# Tuning a minibinder against tubulin-specific chaperone A

The target is tubulin-specific chaperone A from Parachela, a helical protein that assists β-tubulin folding. The site is a long helical face, with basic residues toward one end and glutamates and methionines toward the other.

Target sequence: MADPRLRNLKVKTGVVKRLYREKISYEKELEKERQKLTSMRQKGEDEYRVKKQEEVVQECLMMIPNCKIRLNNSWTDLKTSVEAEPGFSNTEEYQEAKKVLNEVEPNLR

Starting binder, 72 residues: SPSRLYERRAQFLAEDVDEILKYADSSDPSIKKIMSILKSEVEQLLKYFDSHPGEFSPEFKAFLESLLKRLQ

The predicted pose of the binder on its target:
């Protein structure tokens, strides 16, 4: 690993990617658990089972806001580093960072 | 049930810890900042564990404590 600034871009890019994957993981589970809850209500399943599934849905929903904050912060930190290092534009670390910034940006809300 | 979600978060945090510790000998402020952020997130998970006895295995607490120690 030659230059610490390239290492920092690589590390920060990894953090953004992992937080993005984490957010997607919660969102996918939330969707599945909501569909399961809808199905249970349509089938008239007993009230205890429905209530437990409502709790599962709420648990998934509660994981997302914190992950979004962490993702936004890591994305902003990476973006700042990329903007500070235009001289690295031909490196794989810089190009991967730019790709990840662009891929993640629409999902920062 | 919520334990699976917090265990998942811990596994994602462990990925970041494993990566950052490749550079643990660095005095680089950017590395130290990321390590501090990860430490805070692990501490939040430990706080959640301590407030929800019986929802998690003792192995999970040991895992979190190991992550925290590695970040110091």
């Amino acid at each position: 690993m030659a230059d610490p600034r390239l290492r920092n871009l690589k590390v920060k890019t990894g953090v953004v990617k992992r937080l993005y994957r984490e957010k997607i993981s919660y969102e996918k589970e939330l969707e599945k658990e909501r569909q399961k809850l809808t199905s249970m209500r349509q089938k008239g399943e007993d009230e205890y089972r429905v209530k437990k599934q409502e709790e599962v849905v709420q648990e998934c929903l509660m994981m997302i806001p914190n992950c979004k904050i962490r993702l936004n912060n890591s994305w902003t930190d990476l973006k700042t580093s990329v903007e500070a290092e235009p001289g690295f534009s031909n490196t794989e670390e810089y190009q991967e960072a730019k790709k990840v910034l662009n891929e993640v940006e629409p999902n920062l809300r | 049930s919520p334990s699976r979600l917090y265990e998942r978060r811990a596994q994602f945090l462990a990925e970041d810890v494993d990566e950052i510790l490749k550079y643990a000998d660095s005095s680089d402020p950017s590395i130290k900042k990321i390590m501090s952020i990860l430490k805070s997130e692990v501490e939040q998970l430990l706080k959640y564990f301590d407030s929800h006895p019986g929802e998690f295995s003792p192995e999970f607490k040991a895992f979190l404590e190991s992550l925290l120690k590695r970040l110091q």

The binder lays its first helix along this face, with further contacts from the following loop and second helix. Every structure and outcome here is computed by a prediction model, and nothing has been measured.

## Round 1: F12L + E41I

Binder F12, in the first helix, rests against target R21, E22 and S25, while E41, in the second, forms a salt bridge with target R70. Replacing both sharply reduces predicted binding. The model cannot place the variant reliably, and either substitution could be responsible.

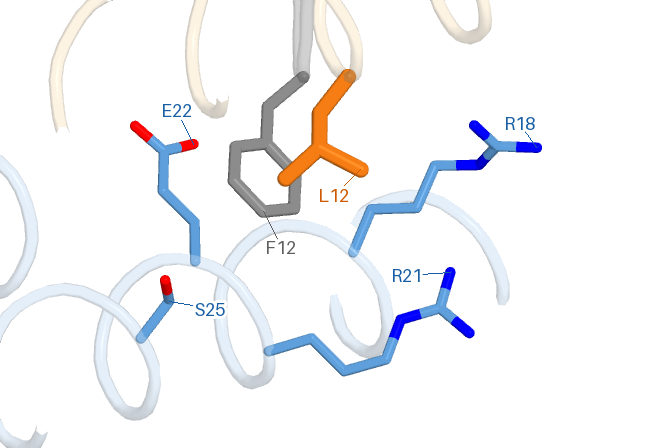
F12L beside target R18, R21, E22 and S25, with the old side chain gray, the new one orange and target residues blue. Throughout, dashed lines are the polar contacts of just the one model drawn; some don't hold up in repeat predictions, and the text doesn't count them.

## Round 2: E41Q

Here only binder E41, the partner of target R70, changes, becoming a neutral amide of similar size. The modelled interaction gets stronger, and this variant becomes the running best.

Q41 still touches R70, without the salt bridge, while binder R8 trades its hydrogen bond to target S25 for contact with Y26. These contacts do not really explain the gain, but a negative charge appears unnecessary here.

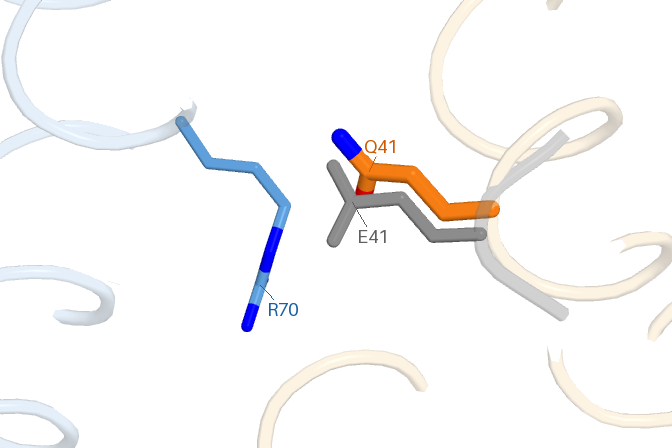
E41Q next to target R70.

## Round 3: F12D

In the running best, binder F12 lies against target R18, R21 and E22. With aspartate there, predicted binding drops steeply and no dependable pose emerges. The nearby arginines might seem to invite an acid, but aspartate probably cannot replace the ring's broad surface.

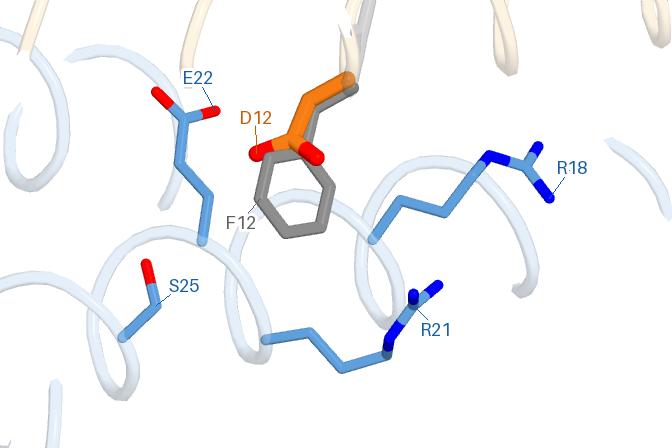
F12D, laid onto the earlier design's pose, with target R18, R21, E22 and S25.

## Round 4: F12A

Alanine trims binder F12 to a methyl group, removing the ring that meets target R18, R21 and E22. The modelled interaction gets much weaker, and the binder's placement is uncertain. Alanine is uncharged and favors helices, so lost packing is the likely cause.

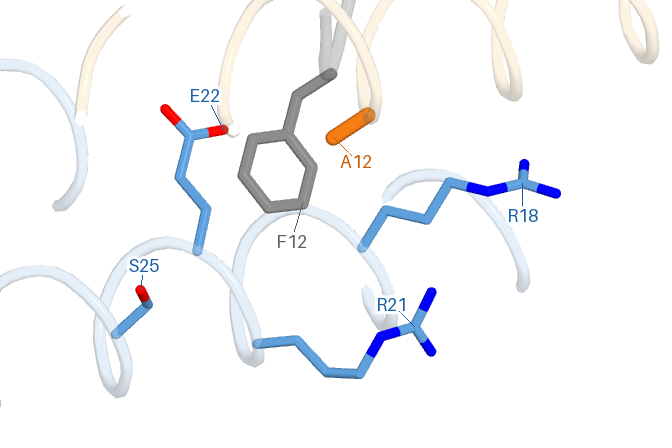
F12A with target R18, R21, E22 and S25.

## Round 5: R8Y + F12N

Binder R8 touches target Y26 and pairs with E29, one helical turn from F12 and its contacts with target R18, R21 and E22. Predicted binding is greatly reduced, again without a trustworthy pose. Losing F12 could account for this by itself, so tyrosine at position 8 cannot be judged.

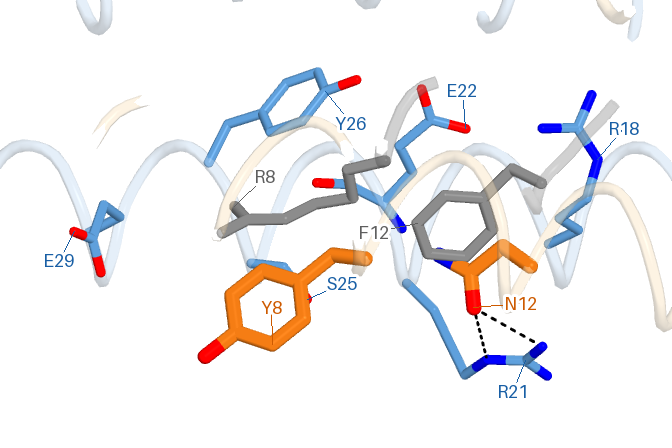
R8Y + F12N among target R18, R21, E22, S25, Y26 and E29.

## Round 6: F12L

Leucine alone now replaces binder F12, keeping a sizeable hydrophobic group facing target R18, R21 and E22. The result is a far weaker modelled interaction with no settled pose.

Hydrophobicity alone seems insufficient. A flat aromatic ring can lie along the carbon stems of arginine and glutamate, which may be what leucine, alanine and aspartate all miss.

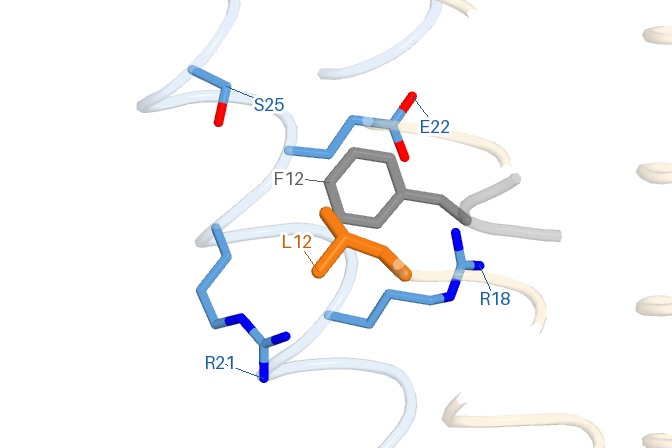
F12L with target R18, R21, E22 and S25.

## Round 7: P2M

Binder P2, at the start of the first helix, touches only target E59. Methionine improves predicted binding and joins E41Q in the running best.

M2 keeps that contact and reaches target M62 and M63, so its flexible, nonpolar chain plausibly covers a patch that proline cannot reach. Binder Q41 also gains a hydrogen bond to target R70, although binder R4 loses its salt bridge to E59.

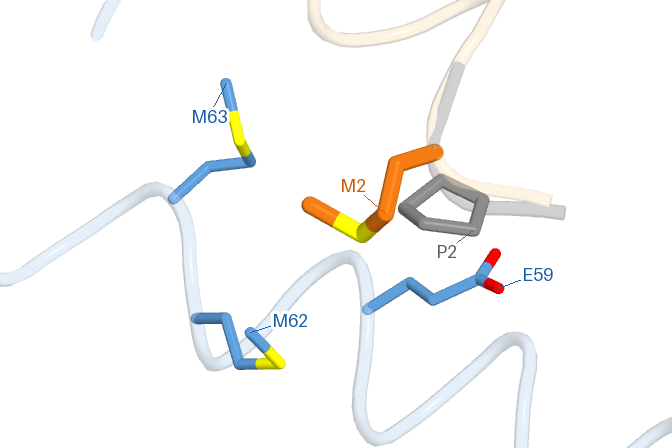
P2M beside target E59, M62 and M63.

## Round 8: S1Y

The binder's first residue, S1, hydrogen bonds to target E59 through its backbone. With tyrosine there, the modelled interaction gets far weaker.

Y1 hydrogen bonds to target E29 and touches V56, E59 and C60. However, binder M2 loses target M63, and binder R9 loses its salt bridge to E22. Accommodating the ring probably shifts the helix at the expense of more useful contacts.

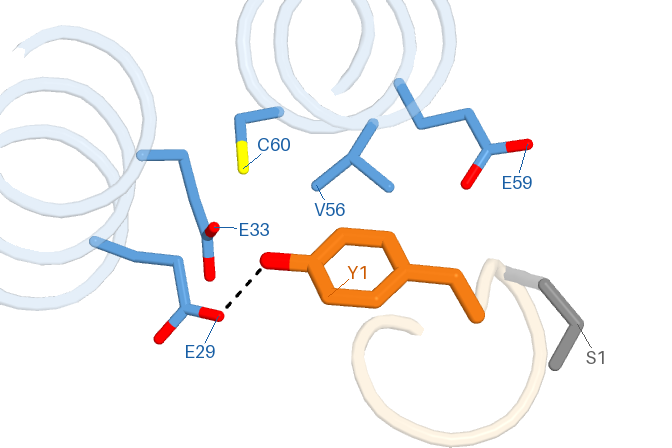
S1Y with target E29, E33, V56, E59 and C60.

## Round 9: D16Y

Binder D16, in the first helix, sits against target V15 and forms a salt bridge with R18. Predicted binding falls heavily with tyrosine.

Y16 still touches both residues but cannot supply the charge pair, and binder R9 loses its links to target E22 and the M63 backbone. A small acid seems to hold this stretch in position better than a bulky ring.

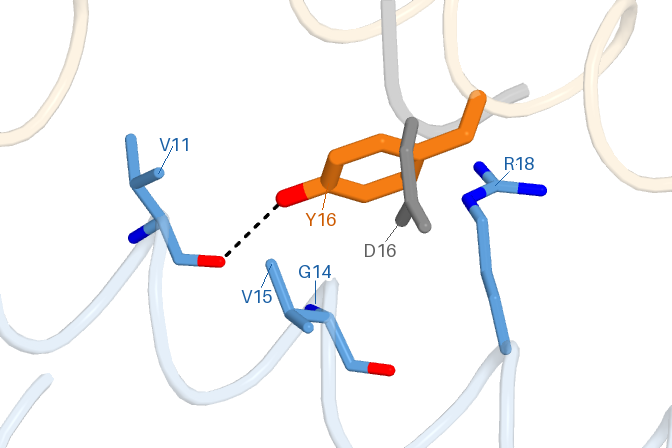
D16Y near target V11, G14, V15 and R18.

## Round 10: R4A

Near the start of the first helix, binder R4 forms a salt bridge with target E29. Shortening it to alanine makes the modelled interaction much weaker.

A4 makes no lasting contact, and the neighborhood rearranges: binder M2 trades target M63 for E55, and binder S1 loses its hydrogen bond to E59. The arginine likely tethers this end of the helix to the acidic patch.

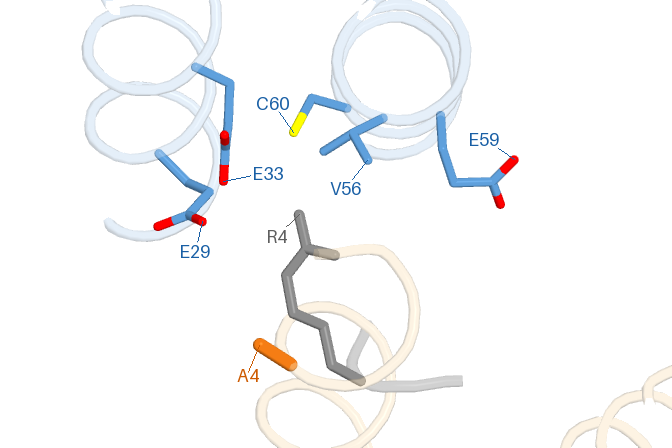
R4A with target E29, E33, V56, E59 and C60.

## Round 11: Y23D + S26K

Binder Y23 ends the first helix against target V11, while S26, in the loop, has no persistent contact. Together the substitutions improve predicted binding, and both enter the running best.

D23 forms a salt bridge with target K10 and a backbone hydrogen bond to R7, while K26 makes no stable contact. Binder E19 now touches target V11, and binder D25 meets P4. An acid plausibly suits this basic end of the site, though neither substitution is tested alone.

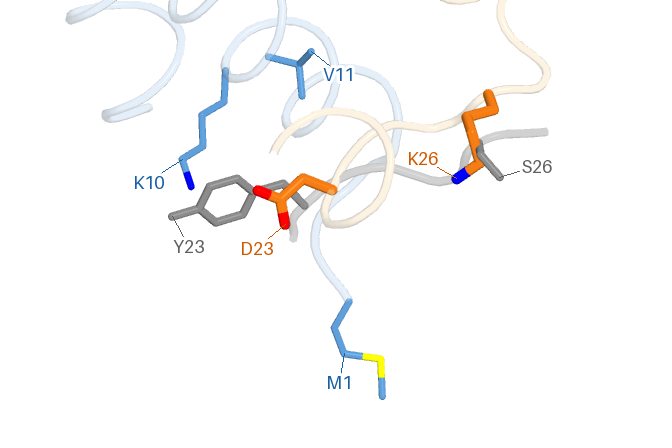
Y23D + S26K with target M1, K10 and V11.

## Round 12: E19K + Q44R

Binder E19 touches target V11 and pairs with R18, whereas Q44, in the second helix, only grazes target N66. Making both basic leaves predicted binding far lower.

K19 touches target G14 instead, R44 remains peripheral, and binder M2, L5 and Y6 lose contacts with target M62, Y26 and M63, respectively. Charge reversal beside R18 is the natural suspect, but R44 may contribute.

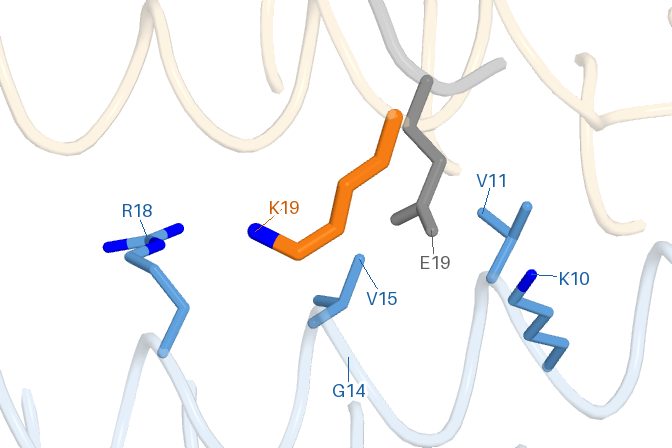
E19K with target K10, V11, G14, V15 and R18.

## Round 13: Y6F

Binder Y6 leans on target M63 from the first helix, and phenylalanine removes just its hydroxyl. Predicted binding is essentially unchanged, so the running best keeps tyrosine. F6 makes the same contact, suggesting that the hydroxyl adds little.

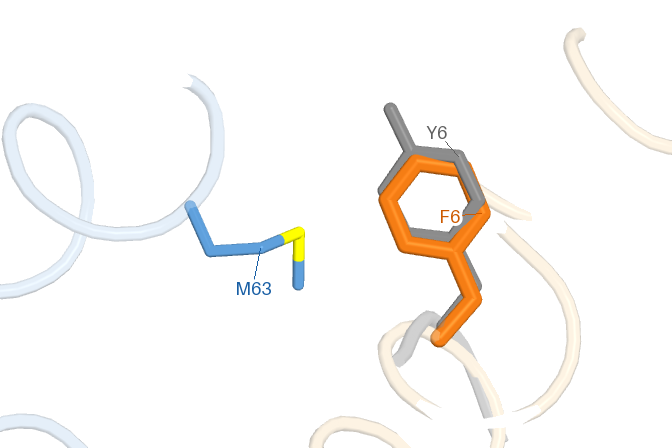
Y6F beside target M63.

## Round 14: M2H + Q41Y

Binder M2 now touches target E59 and M62, while Q41 hydrogen bonds to target N66 and lies against R70. With rings at both positions, the modelled interaction weakens drastically. No reliable pose is found, so there are no contacts to show which substitution does the damage.

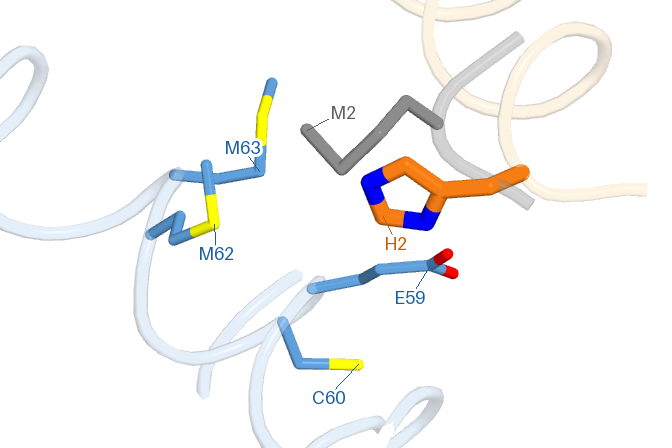
M2H, laid onto the earlier design's pose, with target E59, C60, M62 and M63.

## Round 15: M2F + R8A

Binder M2 meets target E59 and M62, and binder R8 has a hydrogen bond to target S25 and a salt bridge to E29. This pair of substitutions reduces predicted binding by a wide margin.

F2 touches target E55, V56 and E59, leaving M62, and A8 has no regular partner. Binder L5 also loses target Y26, and binder R9 loses E22. The helix appears to slip, whether from the rigid ring, the missing arginine or both.

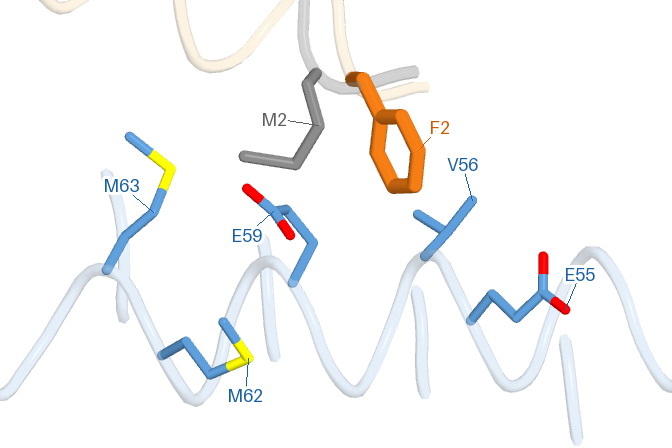
M2F with target E55, V56, E59, M62 and M63.

## Round 16: E19D + H52N

Binder E19 contacts target V11 and pairs with R18, while H52 sits in a loop without steady target contact. The modelled interaction stays about level, and neither substitution is carried forward.

D19 loses V11 but preserves the salt bridge, and N52 likewise finds no partner. Alongside round 12, this suggests that charge matters more than length at position 19, though both tests involve a second substitution.

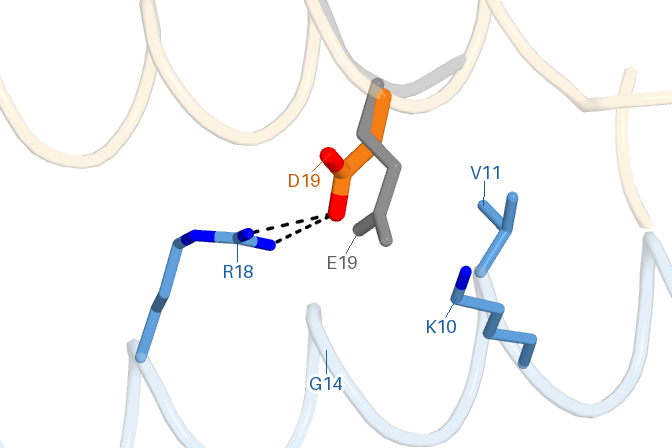
E19D with target K10, V11, G14 and R18.

## Round 17: D28N

Binder D28 hydrogen bonds to target N8 from the loop between the first two helices. Swapping its acid for an amide reduces predicted binding.

N28 keeps the hydrogen bond, so the contacts offer no clear explanation. The negative charge may help near the target's basic end, where D28 pairs with R7 in the starting design.

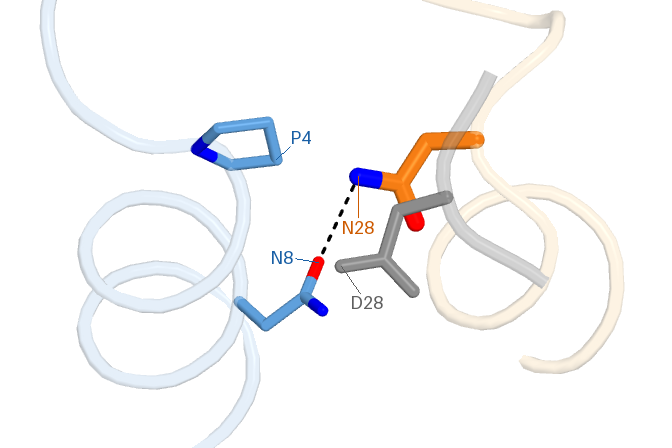
D28N with target P4 and N8, the old binder laid onto the new pose.

## Round 18: Q41P

Binder Q41 links the second helix to target N66 and R70. Proline makes the modelled interaction far weaker.

P41 still touches R70 but loses the hydrogen bond to N66, while binder M2 loses target M62 and binder R9 loses contact with E22. Proline lacks the backbone NH that a helix needs, so distortion could explain these wider changes.

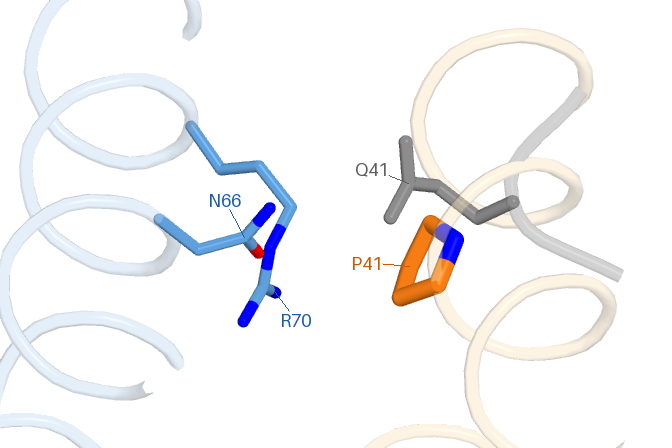
Q41P beside target N66 and R70.

## Round 19: R9Q

From the first helix, binder R9 forms a salt bridge with target E22 and hydrogen bonds to N66 and the M63 backbone, though it sits near the like-charged R70. With glutamine, predicted binding is reduced.

Q9 only touches M63, and binder Q41 also loses its hydrogen bond to N66. Arginine's polar network apparently outweighs any repulsion from R70.

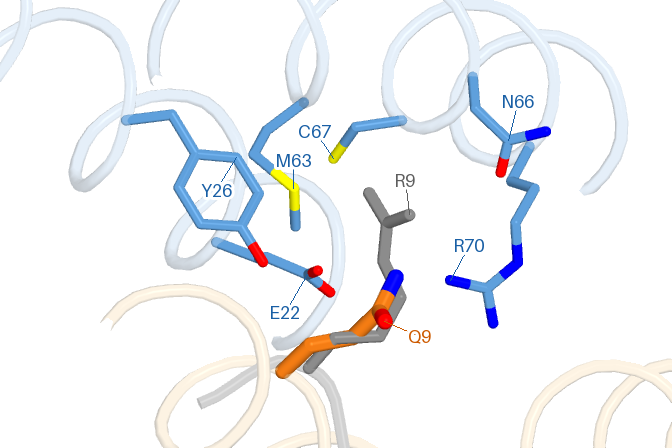
R9Q with target E22, Y26, M63, N66, C67 and R70.

## What this target wants from a binder

The best design is the one from round 11, carrying P2M + Y23D + S26K + E41Q. Its predicted binding is far better than the starting design's, and its interface is modelled with confidence.

Final binder: SMSRLYERRAQFLAEDVDEILKDADKSDPSIKKIMSILKSQVEQLLKYFDSHPGEFSPEFKAFLESLLKRLQ

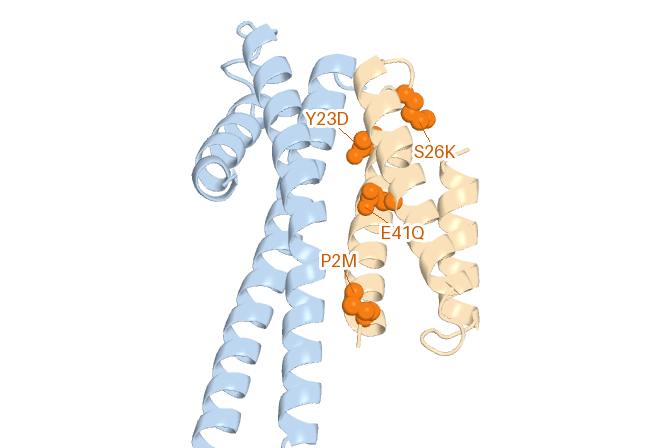
The final complex, with the target pale blue, the binder pale orange and side chains that differ from the start as orange spheres.

The predictions favor a first helix centered on F12, its ring against target R18, R21 and E22. Every replacement tried there leaves the pose uncertain.

At the acidic end of the site, they favor binder arginines: R4 for target E29, and R9 for E22, N66 and the M63 backbone. Binder R8 also pairs with E29 but is never changed alone. The adjacent nonpolar patch suits a flexible methionine at binder position 2, beside target M62, and either tyrosine or phenylalanine at position 6, against M63. Binder L5 also covers target Y26 and M63, though it goes untested.

Toward the basic end, the predictions favor binder acids: D16 for target R18 and D28 near N8. Paired substitutions also point to an acid at position 19 for R18 and at position 23 for K10. In the second helix, glutamine at position 41 is preferred to glutamate beside target N66 and R70.

The changes to avoid are tyrosine at binder position 1 or 16, proline at 41, and loss of the charge at 4, 9 or 28. Even a side chain that gains contacts can lower predicted binding, probably by pulling the first helix away from its existing partners.